How an antibody Fv meets a bacterial peptidase M15A domain

The surface that concerns us is made of two helical stretches, the loops around them and a little of one strand. It mixes charged side chains with small hydrophobic residues and exposed backbone, and it belongs to a bacterial peptidase M15A C-terminal domain-containing protein. The binder that covered it was an antibody Fv. Every structure and effect on binding described here is a prediction model's presumably reasonable guess, and none was measured.

The target sequence was: MGDLSPHFSRSEFVCKHCGMGAPVDRRLVDVLERIRAITGKPLVIVSGSRCIPHNRAVGGVPNSRHVAGQAADIAAERATGAQARAAGATGVGLKGPWAVHVDVRRTSPATWRY

The starting design was: VH: QVQLQESGPGLVKPSETLSLTCTVSGFSISDGFWHWVRQAPGKGLEWLGVIFHDGGTIYNTPFTSRLTISVDTSKNQFSLKLSSVTAADTAVYYCARQDYDYDYHWGQGTLVTVSS VL: EIVLTQSPDFQSVTPKEKVTITCRASQSVYDFLHWYQQKPDQSPKLLIKHASTLESGIPSRFSGSGSGTDFTLTINSLEAEDAATYYCQQNYGTTITFGQGTKLEIK

Co-folded model of the target and the binder:
Amino acid sequence: MGDLSPHFSRSEFVCKHCGMGAPVDRRLVDVLERIRAITGKPLVIVSGSRCIPHNRAVGGVPNSRHVAGQAADIAAERATGAQARAAGATGVGLKGPWAVHVDVRRTSPATWRY
Amino acid sequence: QVQLQESGPGLVKPSETLSLTCTVSGFSISDGFWHWVRQAPGKGLEWLGVIFHDGGTIYNTPFTSRLTISVDTSKNQFSLKLSSVTAADTAVYYCARQDYDYDYHWGQGTLVTVSS
Amino acid sequence: EIVLTQSPDFQSVTPKEKVTITCRASQSVYDFLHWYQQKPDQSPKLLIKHASTLESGIPSRFSGSGSGTDFTLTINSLEAEDAATYYCQQNYGTTITFGQGTKLEIK
């Protein structure tokens, strides 16, 4: 049992370089729980919230959903892009068939490849 | 011990709405993912859709215009409404719980016949 | 839509025999392939998840193998209680689909 949801805790989303960052959006946590339900596989959060300096250091755009706590990068080979979209992710970044970035953008849904 | 029981009318007239309820005992409906699956007589299994405890749904493509799945957390129930039914909707309807480890618990199923 | 095609549709078998059922997917589903047993007048029961993981409480005579498009369910020493219809099921896509089923009868 996580402190945000059955399978996710705040500590998984904190910025890796400062230990802080924007609070994770509840909609993102709900999407991640749905992905775990659809696949039956644990998700590994590679990157959650990013502070502004860290976001620049990794080449993130100024308005990155990671800065707003609205995005997470996850390990490959856990969920497909289709599964992430079915779970309600509106931004999905792919490596091969795998969703490796998911976000809850309110703009038009987007899928891209890395 | 988890138990799921389908209930509702066994006979529905063409063009009307098929309505079923699944009553869940042994688990909170907040704990799991809730499916409807049907099986026409002598045929294979057909997935209809799933509802999450937060109200999110995924429906099988042929049913998106006719199917509504809903949850009532206060009654520990989830339900199915399928509108504009025809004889092709005659089937045994199963409710099922899926957990986070991809394990399933099934109801016993209930036959619904669509006939004049 | 991802179509799952099972083979054979029907098989009459003798107890103690090894039984093999196959499932072919119309596109790769990686390991998002699961096997169900349905005995006459009963609800389905999950046997194998994620291609090869045996569900808790399922006898070890059942096993699953494969990935991508070609999958196999094996019953190593058939017992009378294994008379049932077997279904493969995928959840790789946006919707769940089942194979058409393979009916096993005891001879």

I will mark heavy-chain residues with H: and light-chain residues with L:, leaving target residues without a prefix. Numbering runs sequentially along each chain and follows no antibody scheme. Each design was made from the best one so far, which I will call the reference.

At the start, the heavy chain lay mainly along the target helix from D30 to T39. The light chain covered the end of that helix, the loop at G40 and K41, and the neighbouring patch around T80, Q83 and W98.

Following H:Y100F and H:Y102I, both in CDR-H3, the binder was predicted to hold the target less tightly than the starting design. H:Y100 had rested against P6 and H7, and H:Y102 against G40. With one hydroxyl removed and the other tyrosine replaced by a branched chain, the complex could not be modelled reliably, and neither mutation could be singled out. The starting design stayed the reference.

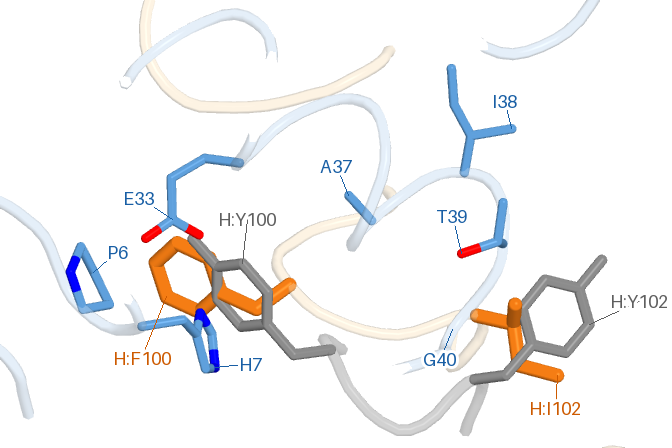
H:Y100F and H:Y102I near P6, H7 and A37 to G40, with old side chains in gray, new ones in orange and target residues in blue. Here and below, any dashes link polar atoms that lie close in one sampled model; only those that persist from model to model count as bonds in the text.

In the L:F32W variant, the computed bond with the target was weaker than in the reference. This CDR-L1 phenylalanine had nestled among T39, K41, Q83 and W98. Tryptophan gave no dependable placement, perhaps because its double ring was too large for that space.

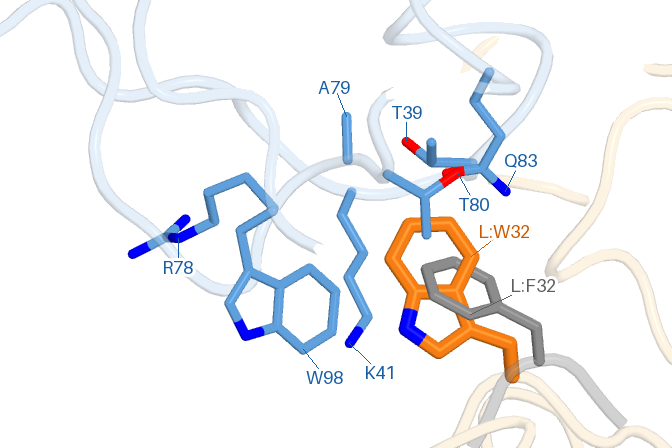
L:F32W among target residues T39, K41, Q83 and W98.

When we introduced H:Y102L, what we saw was tighter predicted binding. Where tyrosine had leaned only on G40, leucine lay against both T39 and G40. Nearby, H:Y100 gained contact with R36 and A37 and a backbone hydrogen bond to R36, although H:I58 lost touch with I38. Leucine seemed to fit the end of the helix and let CDR-H3 settle closer. This design became the reference.

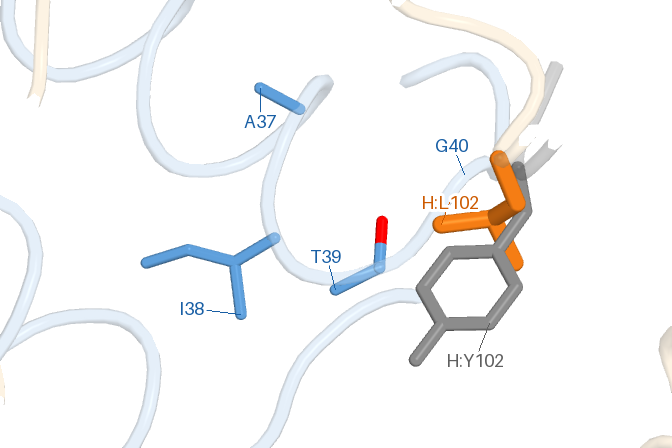
H:Y102L beside target residues A37, I38, T39 and G40.

The variant with L:F32R and L:N91D was built from that new reference, and in the model it was much the weaker binder. Besides the ring at L:32, it gave up a CDR-L3 asparagine that had hydrogen-bonded to the backbone of I38 and, through its own backbone, to Q83. No trustworthy arrangement emerged. Arginine would bring positive charge near K41, and aspartate cannot donate a hydrogen bond as an amide does, so either could have hurt.

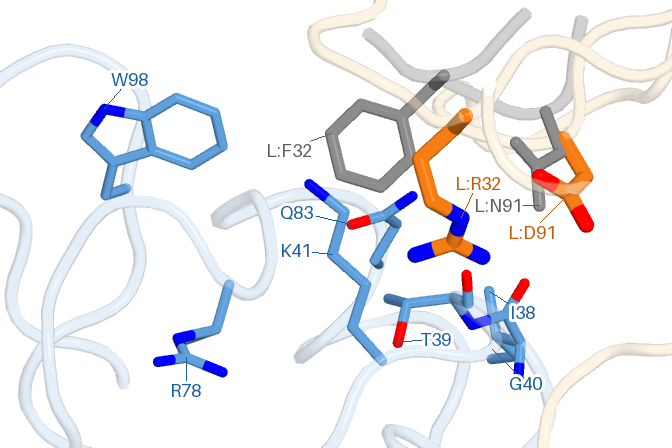
L:F32R and L:N91D laid onto the earlier design's pose, near I38, K41, Q83 and W98.

Following H:L102F and L:N91T, the binder was expected to bind far less tightly. The leucine had covered T39 and G40, right beside the asparagine's bond to I38. Threonine may have been too short to make that bond, but the new geometry was uncertain and the two effects could not be separated.

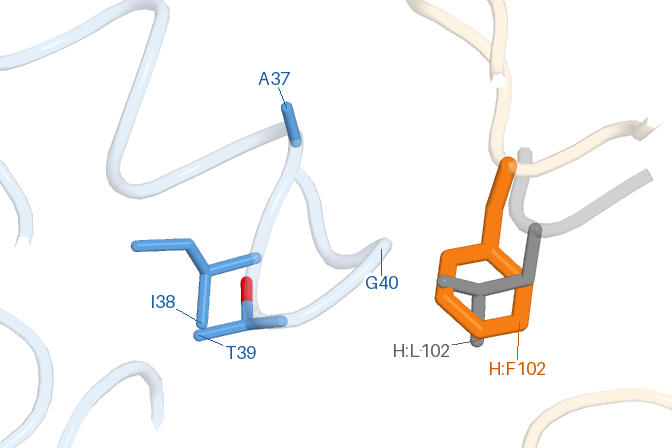
H:L102F with target residues A37 to G40.

In the L:H50T variant, the predicted bond was far weaker than in the reference. This CDR-L2 histidine had made a hydrogen bond to the backbone of T39 while lying against G40 and K41. The variant had no convincing docked position, plausibly because a short, branched threonine could not reach the target backbone.

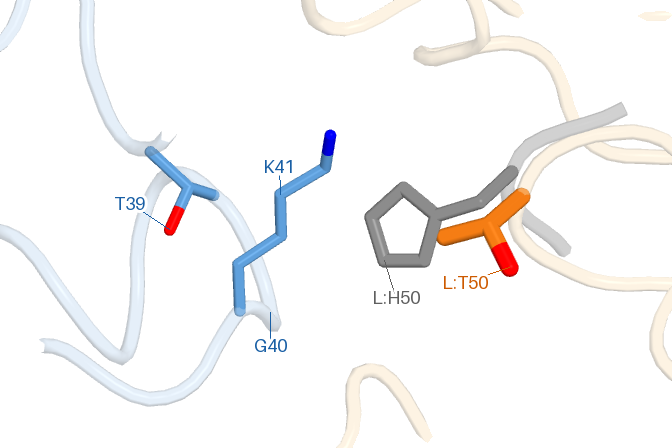
L:H50T beside target residues T39, G40 and K41.

When we introduced H:D101A, the model showed looser binding. The CDR-H3 aspartate had formed a salt bridge with R36, whereas alanine made no lasting contact with the target. Losing that charge pair was the likely cost.

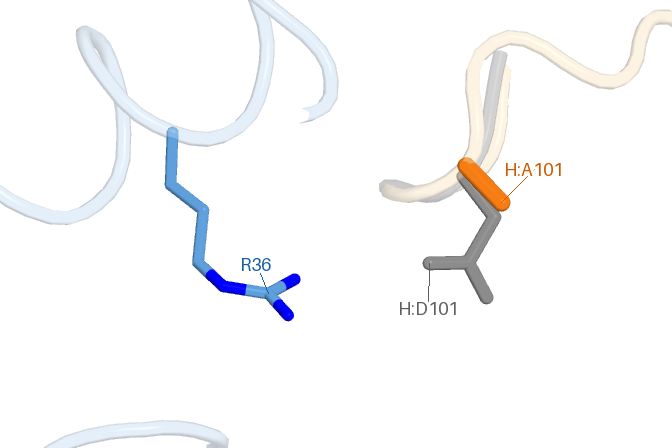
H:D101A and target residue R36.

The variant with H:D101G and H:L102F was built from the same reference, and it was computed to be by far the weaker binder. It removed the partner of R36 and replaced the leucine over T39 and G40, leaving the binding geometry unresolved. Glycine might also have made CDR-H3 floppier, though this pair could not establish that.

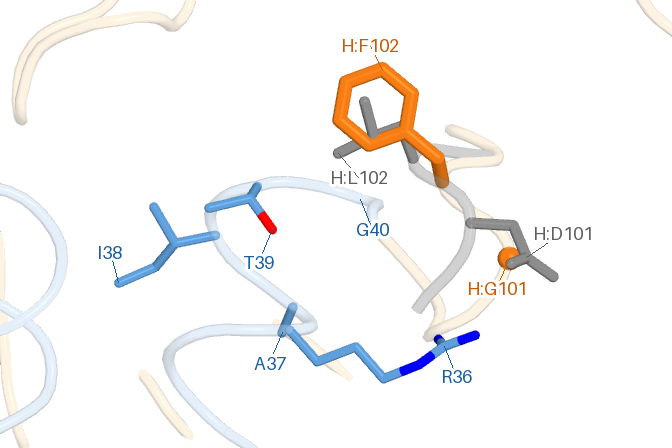
H:D101G and H:L102F along target residues R36 to G40.

Following L:F32N, the binder was predicted to hold the target much less tightly. No reliable contacts took the place of those with T39, K41, Q83 and W98. A small polar amide was presumably a poor substitute for a ring that could cover both a tryptophan and the hydrocarbon stem of a lysine.

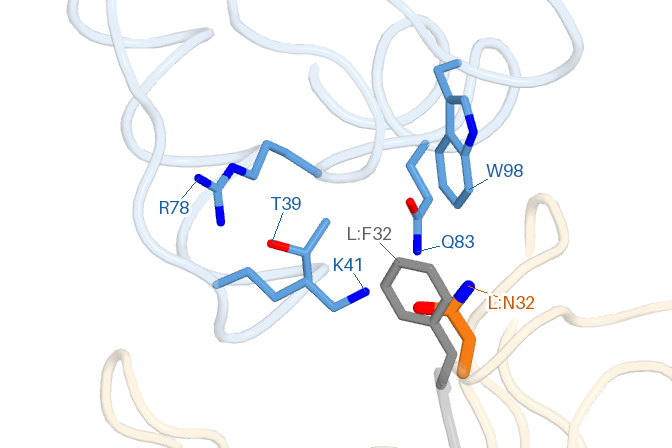
L:F32N among target residues T39, K41, R78, Q83 and W98.

In the H:F52N variant, the modelled bond was far weaker than in the reference. The CDR-H2 phenylalanine had lain across R34 and I38, one helical turn apart. With asparagine, the Fv could not be placed with confidence, which suggested that this face of the helix needed a broad nonpolar cover.

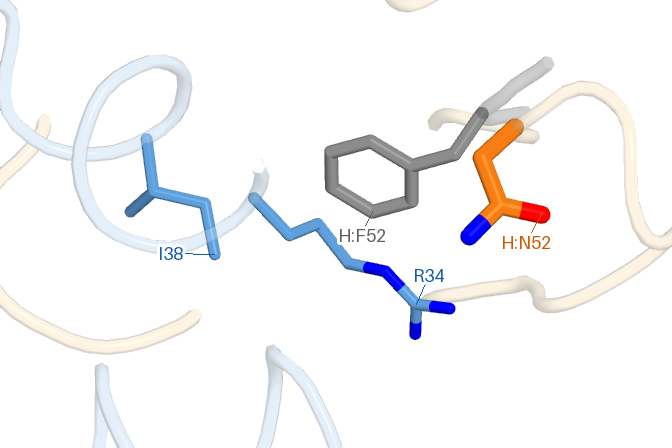
H:F52N laid onto the earlier design's pose, beside R34 and I38.

When we introduced H:G56F, what we saw was much tighter predicted binding. Glycine at this CDR-H2 position had only grazed R34. Phenylalanine pressed against R34 and reached across to A86, A87 and G88, at the end of the other helix. H:I58 also regained I38, and H:Y100 added a hydrogen bond to E33. The ring probably filled vacant space between the helices, where small target residues allowed a close approach. This design, carrying H:Y102L as well, became the reference.

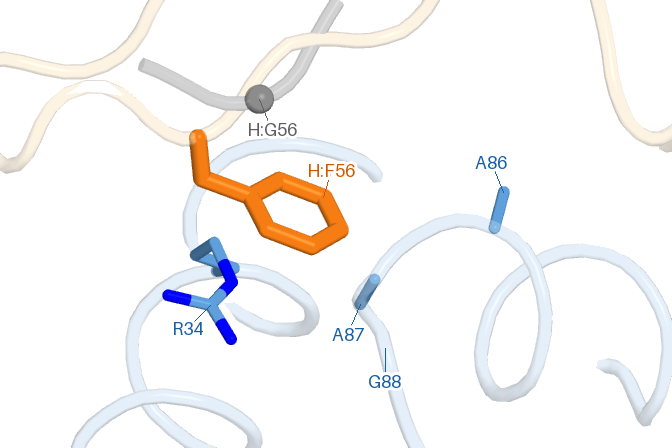
H:G56F with target residues R34, A86, A87 and G88.

The variant with H:F56G and H:Q98R was built from it, and was predicted to be much the weaker binder. It removed the ring spanning the helices, along with a CDR-H3 glutamine that had hydrogen-bonded to the backbone of A37. The model found no clear way to seat it. Returning to glycine presumably gave back the previous gain, so the effect of arginine itself remained unknown.

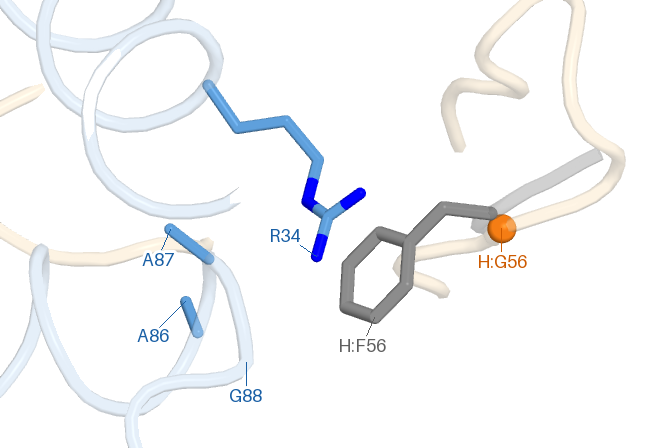
H:F56G laid onto the earlier design's pose, near R34 and A86 to G88.

Following L:F32Q, the binder was expected to bind less tightly. In the current reference, the phenylalanine touched T39, K41, T80, Q83 and W98. Glutamine traded all that for a hydrogen bond to Q83, while H:I58 slipped from I38 and H:Y100 from P6. The polar bond apparently did not repay the lost packing.

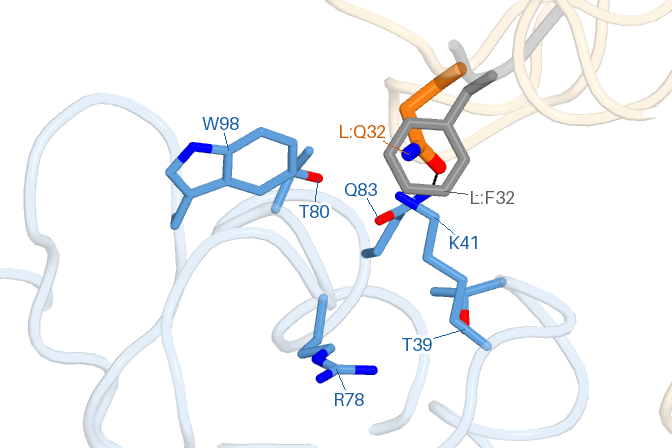
L:F32Q among target residues T39, K41, T80, Q83 and W98.

In the variant with H:D54Y and L:F32Y, the computed bond was far weaker than in the reference. H:D54, in CDR-H2, had formed a salt bridge with R34 while sitting near the like charge of D30. Tyrosine removed that repulsion but offered R34 only a hydrogen bond. L:Y32 kept most of the old ring's contacts, losing T80 and adding a hydrogen bond to the backbone of R78. Elsewhere, H:F52 gained A37 and H:F56 lost A86. The missing salt bridge may have mattered, but these modest shifts did not fully explain so large a drop.

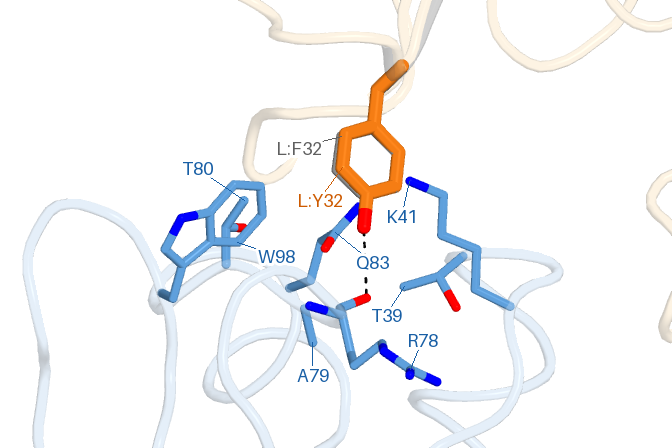
L:F32Y with target residues T39, K41, R78, T80, Q83 and W98.

When we introduced H:F33M and L:Y92A, the prediction was tighter binding. In CDR-H1, methionine rested on A37 just as phenylalanine had. In CDR-L3, alanine kept the backbone hydrogen bond to T80 but gave up the tyrosine's packing there, and L:Y30 came into contact with T80 instead. H:I58 lost I38, and H:Y100 lost both P6 and its bond to E33. The contacts offered no clear reason for the gain, and neither mutation could take the credit alone. Both were carried forward in the new reference.

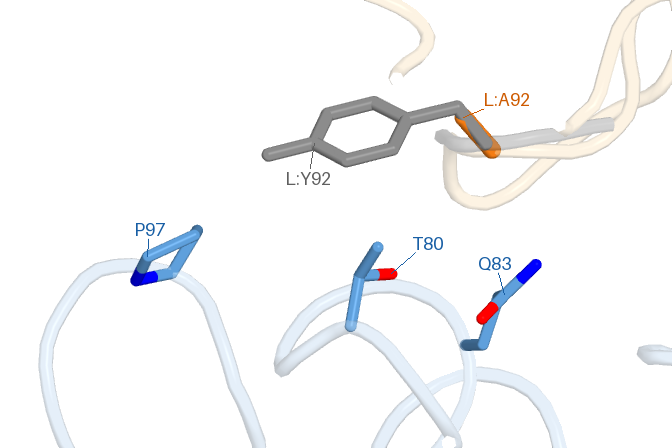
L:Y92A near target residues T80, Q83 and P97.

The H:L102F variant was built from that reference, and in the model it was neither clearly stronger nor weaker. Phenylalanine only brushed I38, T39 and G40, where leucine had sat firmly on the latter two, while H:M33 picked up contact with I38. This tolerance hinted that L:N91T and H:D101G had driven the losses in the earlier pairs with H:L102F, although the background had since changed. The reference kept its leucine.

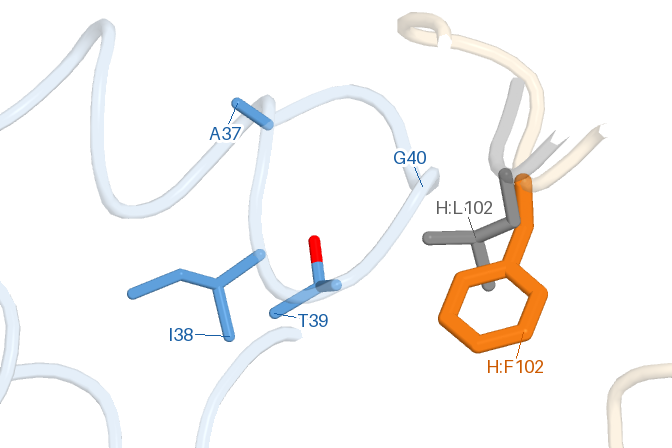
H:L102F beside target residues A37, I38, T39 and G40.

Following L:H50Q, the binder was predicted to bind about as tightly as the reference. Glutamine preserved the hydrogen bond to the backbone of T39 but lost the packing against G40 and K41, and H:F52 gained contact with A37. Set beside the threonine result, this suggested that reaching the backbone mattered more than having a ring. The histidine was retained.

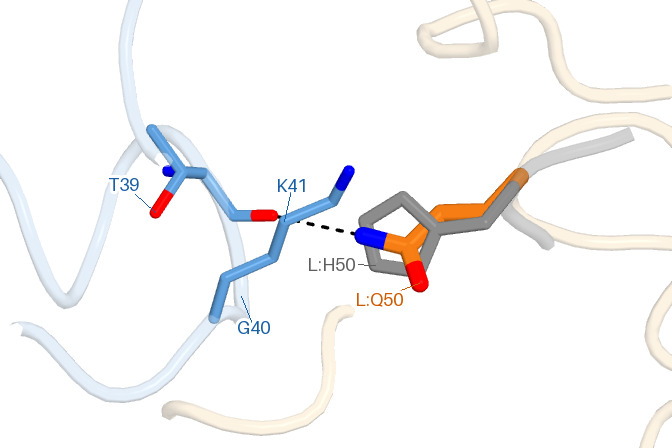
L:H50Q beside target residues T39, G40 and K41.

In the variant with H:D54Y and H:L102V, the modelled bond was weaker than in the reference. Tyrosine again reduced the salt bridge with R34 to a hydrogen bond, and the shorter valine merely skimmed A37 to G40. H:F52 also shifted from I38 to A37. Either mutation could have loosened the hold on the helix, and neither was kept.

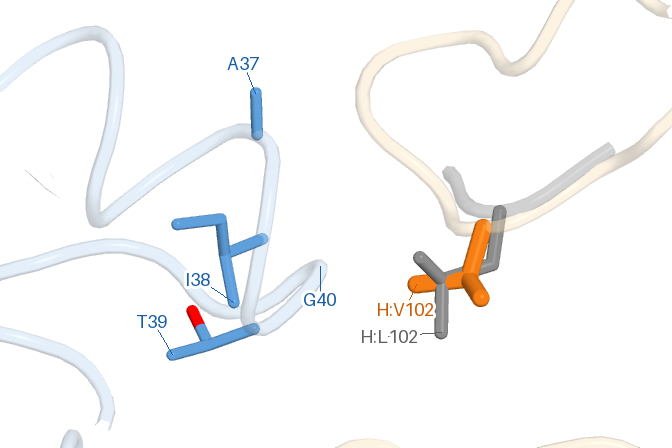
H:L102V with target residues A37 to G40.

The best design overall therefore carried H:F33M, H:G56F, H:Y102L and L:Y92A. It was predicted to bind far more tightly than the start, and its interface was modelled with confidence.

Its sequence was: VH: QVQLQESGPGLVKPSETLSLTCTVSGFSISDGMWHWVRQAPGKGLEWLGVIFHDGFTIYNTPFTSRLTISVDTSKNQFSLKLSSVTAADTAVYYCARQDYDLDYHWGQGTLVTVSS VL: EIVLTQSPDFQSVTPKEKVTITCRASQSVYDFLHWYQQKPDQSPKLLIKHASTLESGIPSRFSGSGSGTDFTLTINSLEAEDAATYYCQQNAGTTITFGQGTKLEIK

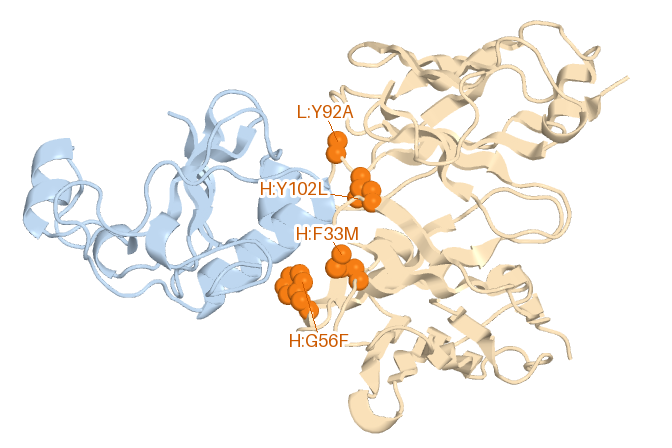
The whole final complex, with the target in pale blue, the binder in pale orange and the side chains that differ from the start as orange spheres.

So what did this target want from a binder? Above all, the predictions favored well-fitted nonpolar cover: phenylalanine at H:52 over R34 and I38, at H:56 between R34 and the stretch from A86 to G88, and at L:32 among T39, K41, T80, Q83 and W98. At H:102 they preferred leucine to tyrosine, with phenylalanine about equal to leucine in a later background. Methionine at H:33 and alanine at L:92 were favored as a pair.

Around those contacts, the predictions favored polar side chains able to reach the backbone at the end of the helix. Histidine or glutamine served at L:50, while the case for L:N91 and H:Q98 rested only on paired mutations. They also favored aspartates near the target's arginines. H:D101 did better than alanine, although its bridge to R36 was not among the final design's contacts, and both designs that replaced H:D54 fared worse, each with a second mutation aboard.

What the predictions counselled against was shrinking H:52 or H:56, shortening L:50 to threonine, or giving up those acidic side chains. They also argued for leaving L:F32 alone, since every design that made it larger, more polar or charged was expected to bind more weakly.